Target, the flagellar secretion chaperone FliS: MSNGEKLDSLFLVDNKEATVGAINNIKKIIKLTLDQIEQLKSEKVHNSKSIELCQNTIKNLYMLINTIDKERNTTISKDLDYLYKHCLFAVVRVRDHKDFDFLDGCIQILSDITEGWDRVGSAVKKAPAFG
Starting template, a nanobody numbered straight along its chain: QVQLQESGGGLVQAGGSLRLSCAASGRTDSIKVMGWFRQAPGKEREFVTAINWSDGSTNYADSVKGRFTISRDNAKNTAYLQMNSLKPEDTAVYYCAGSRLSRATHYFFYPYWGQGTQVTVSS

Structure prediction before any mutation:
Amino acid sequence: MSNGEKLDSLFLVDNKEATVGAINNIKKIIKLTLDQIEQLKSEKVHNSKSIELCQNTIKNLYMLINTIDKERNTTISKDLDYLYKHCLFAVVRVRDHKDFDFLDGCIQILSDITEGWDRVGSAVKKAPAFG
Amino acid sequence: QVQLQESGGGLVQAGGSLRLSCAASGRTDSIKVMGWFRQAPGKEREFVTAINWSDGSTNYADSVKGRFTISRDNAKNTAYLQMNSLKPEDTAVYYCAGSRLSRATHYFFYPYWGQGTQVTVSS
């Protein structure tokens, strides 16, 4: 385990299931957010429906930010906070300024965060559970 | 599809210098940042430095600022880490890593890794 958190080896099974569950929940929120941003990008309109989509996307980004800071001052938590806030800024640019230029960056950010969680989830599943 | 190969590690006395190289090959067009991490026995892998491949901007861990310099040769797809004023606490396996994000400091964000090269600084 190399994510900056220490796990008690005596409880690896319990930690594995809870950890995988939390990762899957985070990935679900990211997927929904990605779908919303892809829709904003493909439609490229500014009307009451797209403003509502921005608001829902912003809500999901705040949910992601609020899941981060369980163990304060870890390097990963600071990077995630920064990256999610960049995505938040990008969606606010669409809502308030009709500026769609930052959305590709959001898509890349959220996709790479998902892949990072995929790597952690795979490592957790492969870690010795009873060793 | 991306291969990273480190070279240049070794044994050096405190106060000395080493230069590490990392050659990237394969489908390297997705890499936006090349970075260096290190891991001492029993410790978590930690960020050392990174360079943005397109604009050349750099980022350094506080513990190495002023002593280490990252540079790049885009024609060779190679990043270099010049390590000066080495200290025993710099002893670690040094890993080259690549990220698709334009700025990343935690190993979580780096999908591509080299095999590592040992740097040992004796007192």

Every structure and every effect on binding described here is computed; however plausible, none has been measured.

## Round 1: P111Y

Can you tell me whether P111Y, a substitution near the end of the binder's CDR3, improves or worsens binding to the target?

It is predicted to worsen it. In the template, the binder's P111 makes only slight contact with the target's R119. With tyrosine there, the model finds no placement for the side chain that it can trust. Size may be the trouble: tyrosine is much bulkier than proline, and the light contact at this spot gives no sign of room for it. The template stays as it was, with P111.

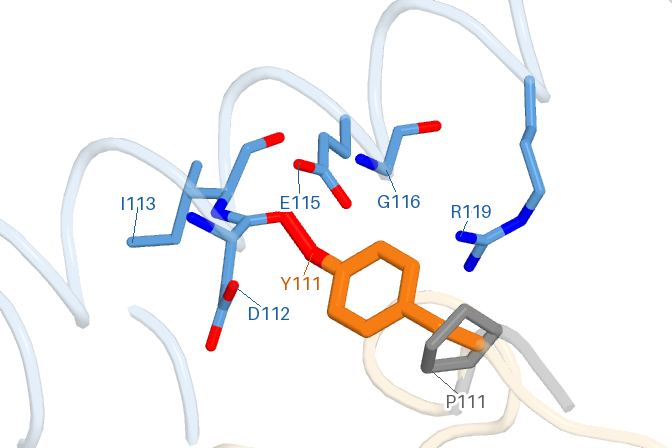
Close-up of P111Y, with the old side chain in gray, the new one in orange and the target's D112, I113, E115, G116 and R119 in blue. These views use one predicted model apiece and draw its polar contacts as dashes; some don't hold up in repeat predictions, and the text doesn't count them.

## Round 2: Y110F

Should Y110F, one position earlier in CDR3, be avoided?

Not necessarily; the prediction is neutral. Y110 touches the target's R119 only lightly, and F110 does the same. The binder settles into a slightly shifted pose, in which its framework residue E44 gains a hydrogen bond to the target's S9. The substitution removes a hydroxyl and keeps the aromatic ring, so the hydroxyl probably contributes little here. With no gain to carry forward, the template keeps Y110.

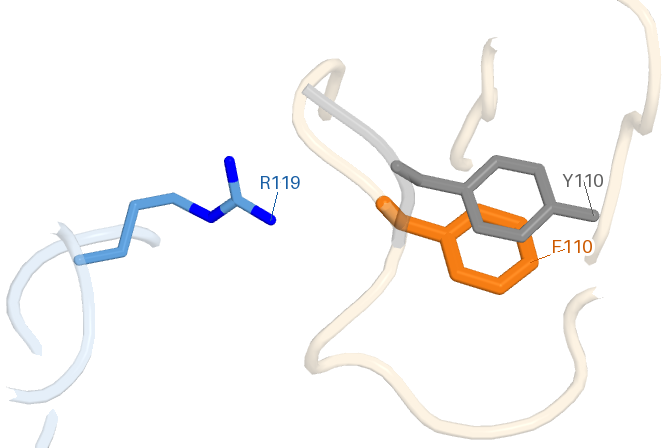
Close-up of Y110F, with the target's R119.

## Round 3: N52R, R103V and H106F

We are trying to decide which designs to keep, so may I ask whether the variant carrying N52R in CDR2, with R103V and H106F in CDR3, should bind the target worse than the template?

No, it is predicted to bind far better. R52 lightly touches the target's Y82, where N52 had no steady contact. V103 packs against D79 and Y82, while R103 only brushed Y82. F106 gives up H106's packing on T75 but keeps I76, adds V120, and retains the backbone hydrogen bond to D79.

The pose also shifts. The binder's T105 gains a hydrogen bond to the backbone of T75, and its F108 trades I76, I113 and G116 for R119 and A123. More nonpolar surface at 103 and 106 may help, but the three substitutions arrive together, so none can claim the credit. All three join the template.

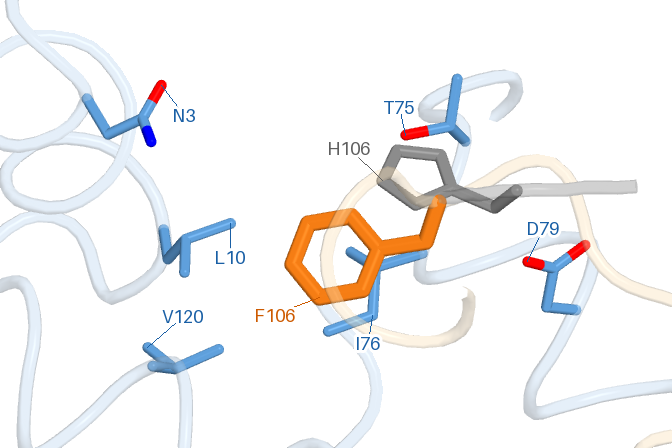
Close-up of H106F, with the target's N3, L10, T75, I76, D79 and V120.

## Round 4: Y110V

Say what Y110V does to the interaction with the target.

It is predicted to loosen it greatly. Y110 makes only a light contact with the target's R119, yet replacing it sends the modelled binder into a different pose, where V110 packs against R72 and forms a backbone hydrogen bond to it. Since phenylalanine was tolerated here in round 2, the missing aromatic ring is a reasonable suspect: it may matter more for holding the binding arrangement than for touching the target. The template keeps Y110.

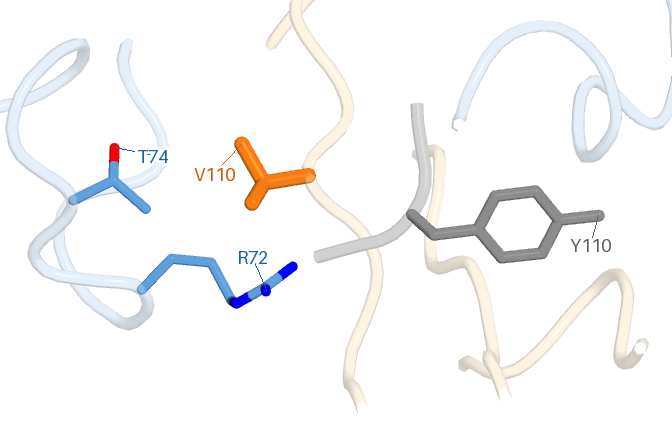
Close-up of Y110V, with the old binder laid onto the new pose and the target's R72 and T74 shown.

## Round 5: F108Y

Can you tell me whether F108Y, in the middle of CDR3, improves or worsens binding to the target?

It is predicted to improve it. Before and after, residue 108 packs against the target's L7, R119, V120 and A123, and its backbone hydrogen-bonds to R119. The contacts therefore do not show where the gain comes from. What tyrosine adds is a hydroxyl on a ring that otherwise stays the same, so some extra polarity may suit this place. Y108 joins the template.

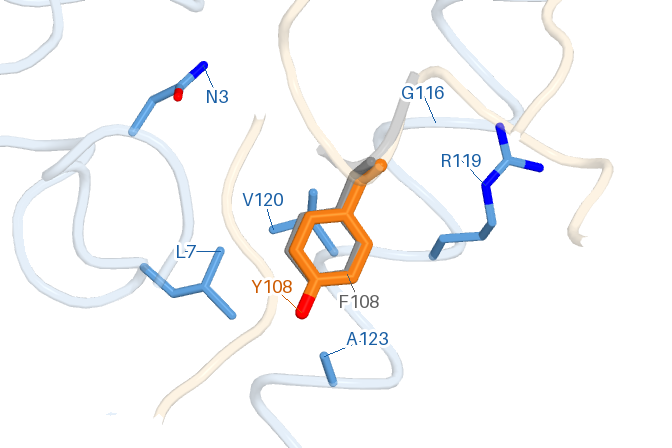
Close-up of F108Y, with the target's N3, L7, G116, R119, V120 and A123.

## Round 6: Y108L

Should Y108L, at the position just changed, be avoided?

Yes, binding is predicted to drop sharply. L108 still packs on the target's R119 and V120 and keeps the backbone hydrogen bond to R119, but the packing on L7 and A123 disappears. Leucine is nonpolar, as much of this surface is, so greasiness alone seems not to be enough. It has neither tyrosine's ring nor its polar group, and either loss could contribute. The template keeps Y108.

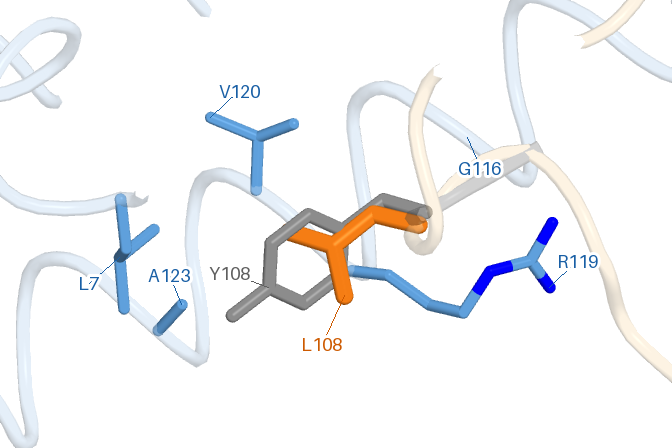
Close-up of Y108L, with the target's L7, G116, R119, V120 and A123.

## Round 7: Y107V

We are still choosing designs to keep, so should the Y107V variant, changed next door in CDR3, bind the target worse than the template?

No, it is predicted to bind about as well. Y107 has no steady contact with the target, and V107 manages only a light touch on N3, in the loop at the start of the target's chain. A large aromatic side chain gives way to a small one with little consequence, which fits a position that has little hold on the target. Y107 stays in the template.

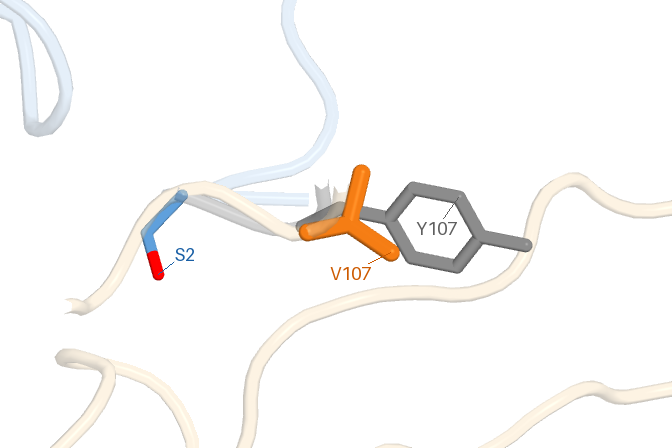
Close-up of Y107V, with the target's S2.

## Round 8: Y108D

Say what Y108D does to the interaction with the target.

It is expected to loosen it severely. D108 keeps the backbone hydrogen bond to the target's R119 and the packing on R119 and V120, but loses L7 and A123. Nearby, the binder's T105 loses both its hydrogen bonds to D79, and V103 swaps Y82 for I76. There are gains too: A104 forms a backbone hydrogen bond to D79, and F109 packs on W117. They do not appear to compensate. A negative charge is probably a poor match for the nonpolar residues here, even with R119 close by. The template is unchanged.

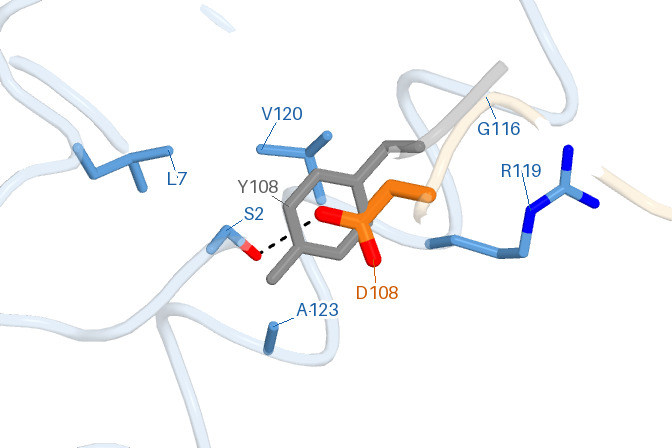
Close-up of Y108D, with the target's S2, L7, G116, R119, V120 and A123.

## Round 9: Y110V again

Can you tell me whether Y110V, now tried on a template that carries Y108, improves or worsens binding to the target?

It is again predicted to worsen it greatly. As in round 4, the light touch on the target's R119 is lost and the binder adopts a different pose, with V110 making a backbone hydrogen bond to R72. Tyrosine at 108 does not rescue the substitution. The same inference holds: valine lacks the aromatic ring that phenylalanine preserved. Y110 remains in the template.

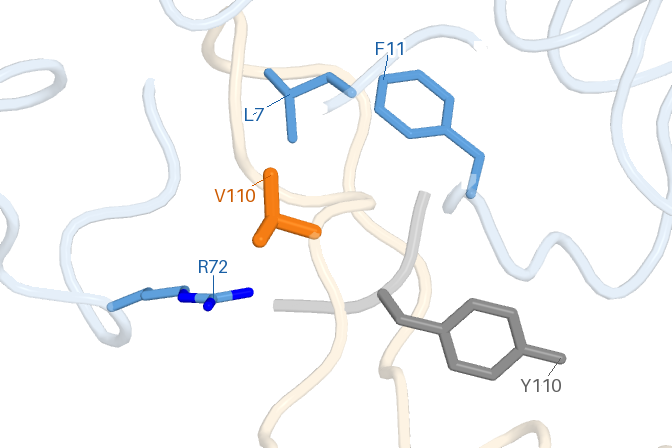
Close-up of Y110V, with the old binder laid onto the new pose and the target's L7, F11 and R72 shown.

## Round 10: Y107F

Should Y107F be avoided?

Not necessarily; it is predicted to be neutral. Y107 has no steady contact in the template, whereas F107 packs against the target's N3. That extra contact brings no predicted benefit, perhaps because a nonpolar ring gains little from a polar asparagine. The template keeps Y107.

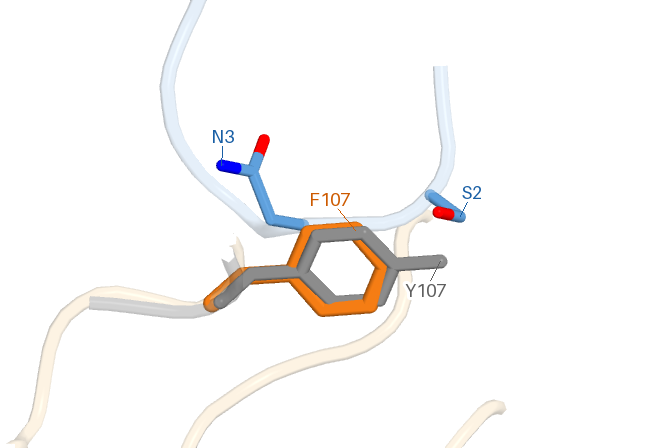
Close-up of Y107F, with the target's S2 and N3.

## Round 11: Y108Q

With designs still to be chosen, should the Y108Q variant bind the target worse than the template?

No, the prediction puts it about level. Q108 loses the packing on the target's L7 and A123, keeping R119, V120 and the backbone hydrogen bond to R119. The pose shifts, and the trade is broad. R52 gains a salt bridge with D79, A104 a backbone hydrogen bond to D79, and T105 a hydrogen bond to E5. Against that, R100 loses its packing on D112 and its salt bridge with E115, and V103 loses Y82. Gains and losses may roughly cancel. Glutamine is polar but uncharged, which may be why it fares better than aspartate or leucine. The template keeps Y108.

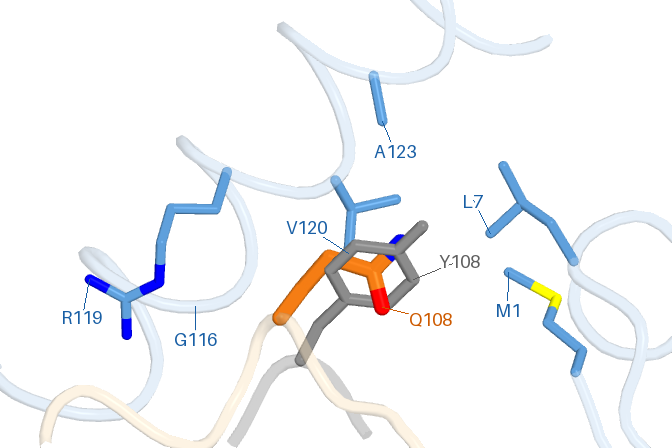
Close-up of Y108Q, with the target's M1, L7, G116, R119, V120 and A123.

## Round 12: F106R

Say what F106R does to the interaction with the target.

It is predicted to loosen it drastically. F106 packs on the target's I76 and V120, and its backbone hydrogen-bonds to D79. With arginine, the model offers no placement worth trusting. A charged side chain is a poor replacement for an aromatic one against nonpolar isoleucine and valine, and the nearby negative charge of D79 does not seem to make up for it. F106 stays.

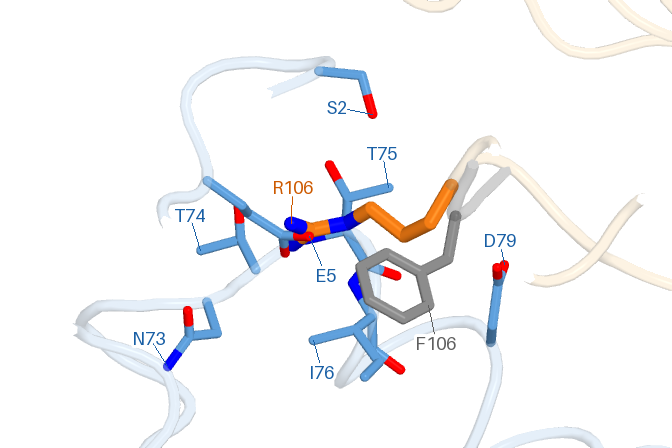
Close-up of F106R, with the variant laid onto the earlier design's pose and the target's S2, E5, N73, T74, T75, I76 and D79 shown.

## Round 13: V103N, A104R and P111A

Can you tell me whether V103N, A104R and P111A, all in CDR3 and made together, improve or worsen binding to the target?

Together they are predicted to worsen it greatly. V103 packs on the target's D79 and Y82; N103 only grazes D79. At 104 and 111 the contacts are slight both before and after, with D79 and R119 respectively. The larger damage lies between them: T105 loses both its hydrogen bonds to D79, and F106 loses its backbone one. Swapping nonpolar valine for polar asparagine may weaken the packing, but the blame cannot be divided among the three. None is carried forward.

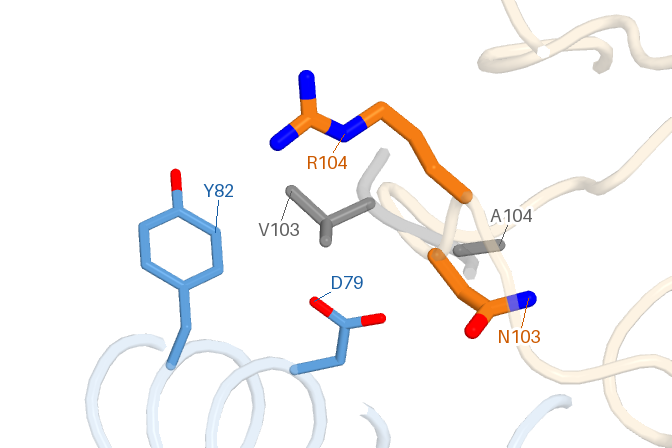
Close-up of V103N and A104R, with the target's D79 and Y82.

## Round 14: Y107N

Should Y107N be avoided?

Yes, binding is predicted to drop. Neither Y107 nor N107 has a steady contact with the target, so the contacts leave the result unexplained. Valine and phenylalanine were both tolerated here, and asparagine is more polar than either, which may count against it. Y107 stays in the template.

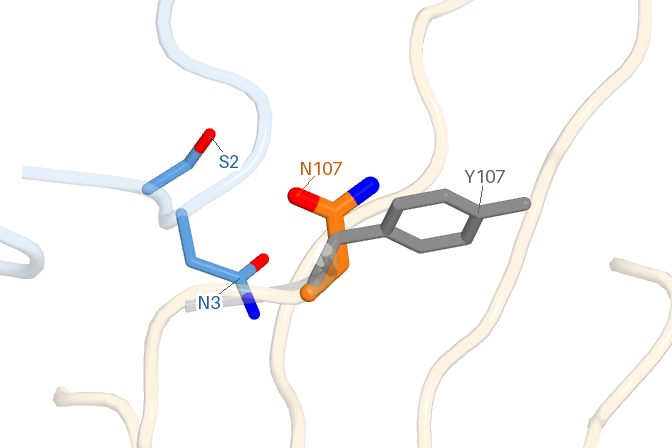
Close-up of Y107N, with the target's S2 and N3.

## Round 15: F106G

If we are deciding what to keep, should the F106G variant bind the target worse than the template?

Yes, far worse, by prediction. The packing on the target's I76 and V120 goes, as does the backbone hydrogen bond to D79; G106 merely skims I76 and D79. The pose shifts, V103 picks up L83, and F109 exchanges D79 for W117. Glycine has no side chain with which to cover the nonpolar surface, a likely reason for the loss. F106 remains.

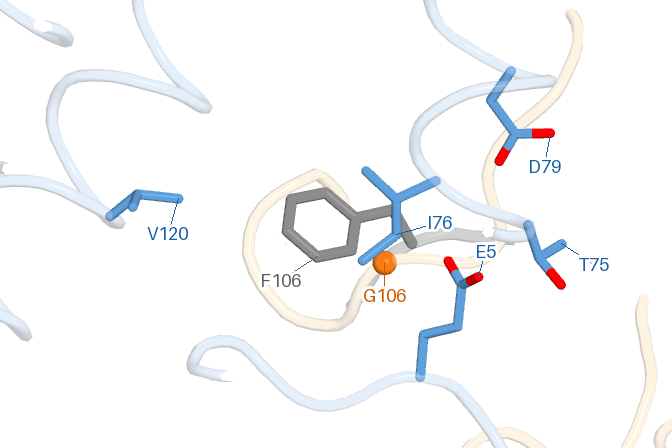
Close-up of F106G, with the target's E5, T75, I76, D79 and V120.

## Round 16: R100T, S102N and F109L

Say what R100T, S102N and F109L, three CDR3 substitutions made together, do to the interaction with the target.

They are predicted to loosen it profoundly. In the template, R100 packs on the target's D112 and forms salt bridges with D112 and E115, S102 lightly touches Y82 and L83, and F109 packs on D79, L80 and G116. In the variant, none of the three new side chains has a dependable placement. Threonine carries no charge to pair with the two acids, which is one likely cost, but the substitutions cannot be judged separately. The template keeps all three original residues.

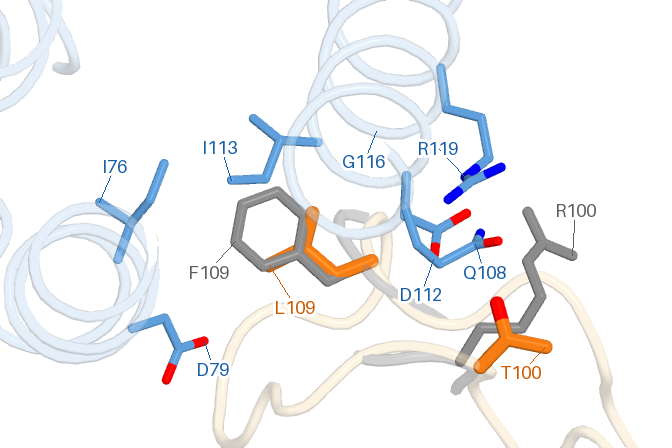
Close-up of F109L and R100T, with the variant laid onto the earlier design's pose and the target's I76, D79, Q108, D112, I113, G116 and R119 shown.

## Round 17: S102P

Can you tell me whether S102P, early in CDR3, improves or worsens binding to the target?

It is predicted to improve it. S102 only brushes the target's Y82 and L83, while P102 packs firmly on L83 and I109. The binder's R52 also gains a hydrogen bond to Y82. Proline's nonpolar side chain plausibly suits leucine and isoleucine better than serine's polar one. P102 joins the template.

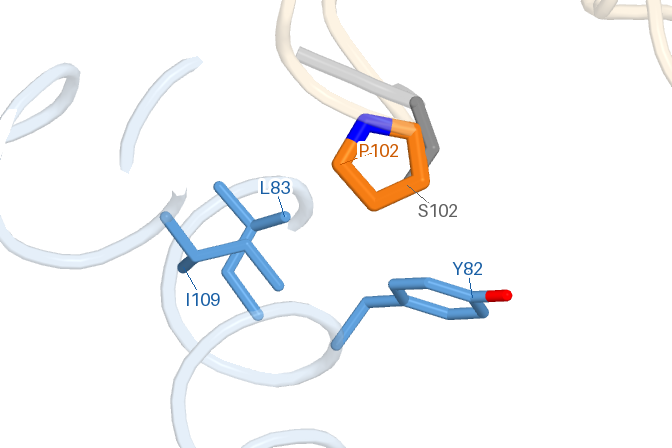
Close-up of S102P, with the target's Y82, L83 and I109.

## Round 18: F109M

Should F109M, towards the end of CDR3, be avoided?

Yes, binding is predicted to drop. F109 packs on the target's D79, L80, I113 and G116; M109 holds on to G116 alone. Elsewhere, R52 loses its hydrogen bond to Y82, and V103 gives up D79 for L83. Methionine is also nonpolar, so the missing aromatic ring may be what costs the contacts. The template keeps F109.

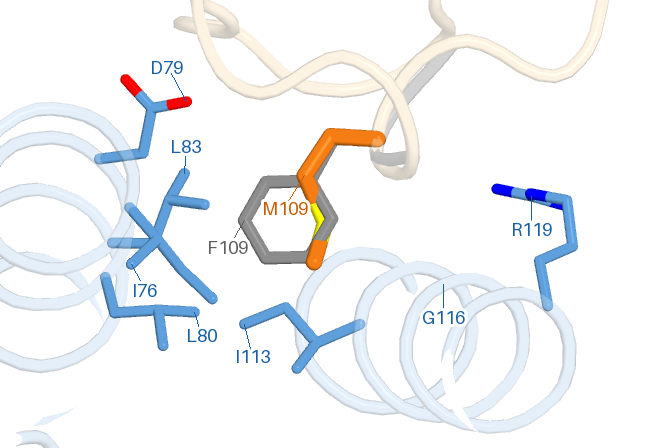
Close-up of F109M, with the target's I76, D79, L80, L83, I113, G116 and R119.

## The best design

The best design is the template left by round 17: the start plus N52R, S102P, R103V, H106F and F108Y. It is predicted to bind far better than the start, and its modelled interface is a confident one.

Final sequence: QVQLQESGGGLVQAGGSLRLSCAASGRTDSIKVMGWFRQAPGKEREFVTAIRWSDGSTNYADSVKGRFTISRDNAKNTAYLQMNSLKPEDTAVYYCAGSRLPVATFYYFYPYWGQGTQVTVSS

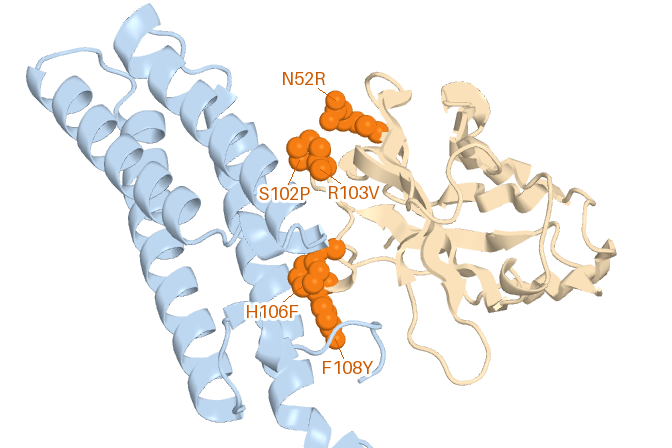
The whole final complex, with the target in pale blue, the binder in pale orange and the side chains that differ from the start as orange spheres.

## What this target wants from a binder

The predictions favor a CDR3 that lays nonpolar and aromatic side chains along the target's helices, with a few polar contacts around them. Position 106 has the clearest demand: phenylalanine against I76 and V120, since both arginine and glycine are predicted to be far worse. Position 109 also favors phenylalanine; methionine loses ground, and leucine failed only in company.

Position 108 favors tyrosine, beside L7, R119, V120 and A123. Phenylalanine is predicted to be weaker and glutamine about equal, while leucine and aspartate are best avoided. At 102, nonpolar proline suits L83 and I109 better than serine does.

Some advice is less certain. R100 pairs its positive charge with D112 and E115, so keeping it looks sensible, though its loss was tried only alongside other changes. The same doubt covers R52 near Y82 and V103 near D79 and Y82. T105, with its hydrogen bonds to T75 and D79, was never substituted; its bonds vanished in two of the much weaker variants, which is a reason to preserve it, not proof.

Light contact does not mean freedom to change. Position 110 favors an aromatic residue, tyrosine or phenylalanine, and valine should be avoided. Position 107 accepts tyrosine, phenylalanine or valine, but not asparagine. At 111, proline is the safer choice over bulky tyrosine; alanine there was never tested alone.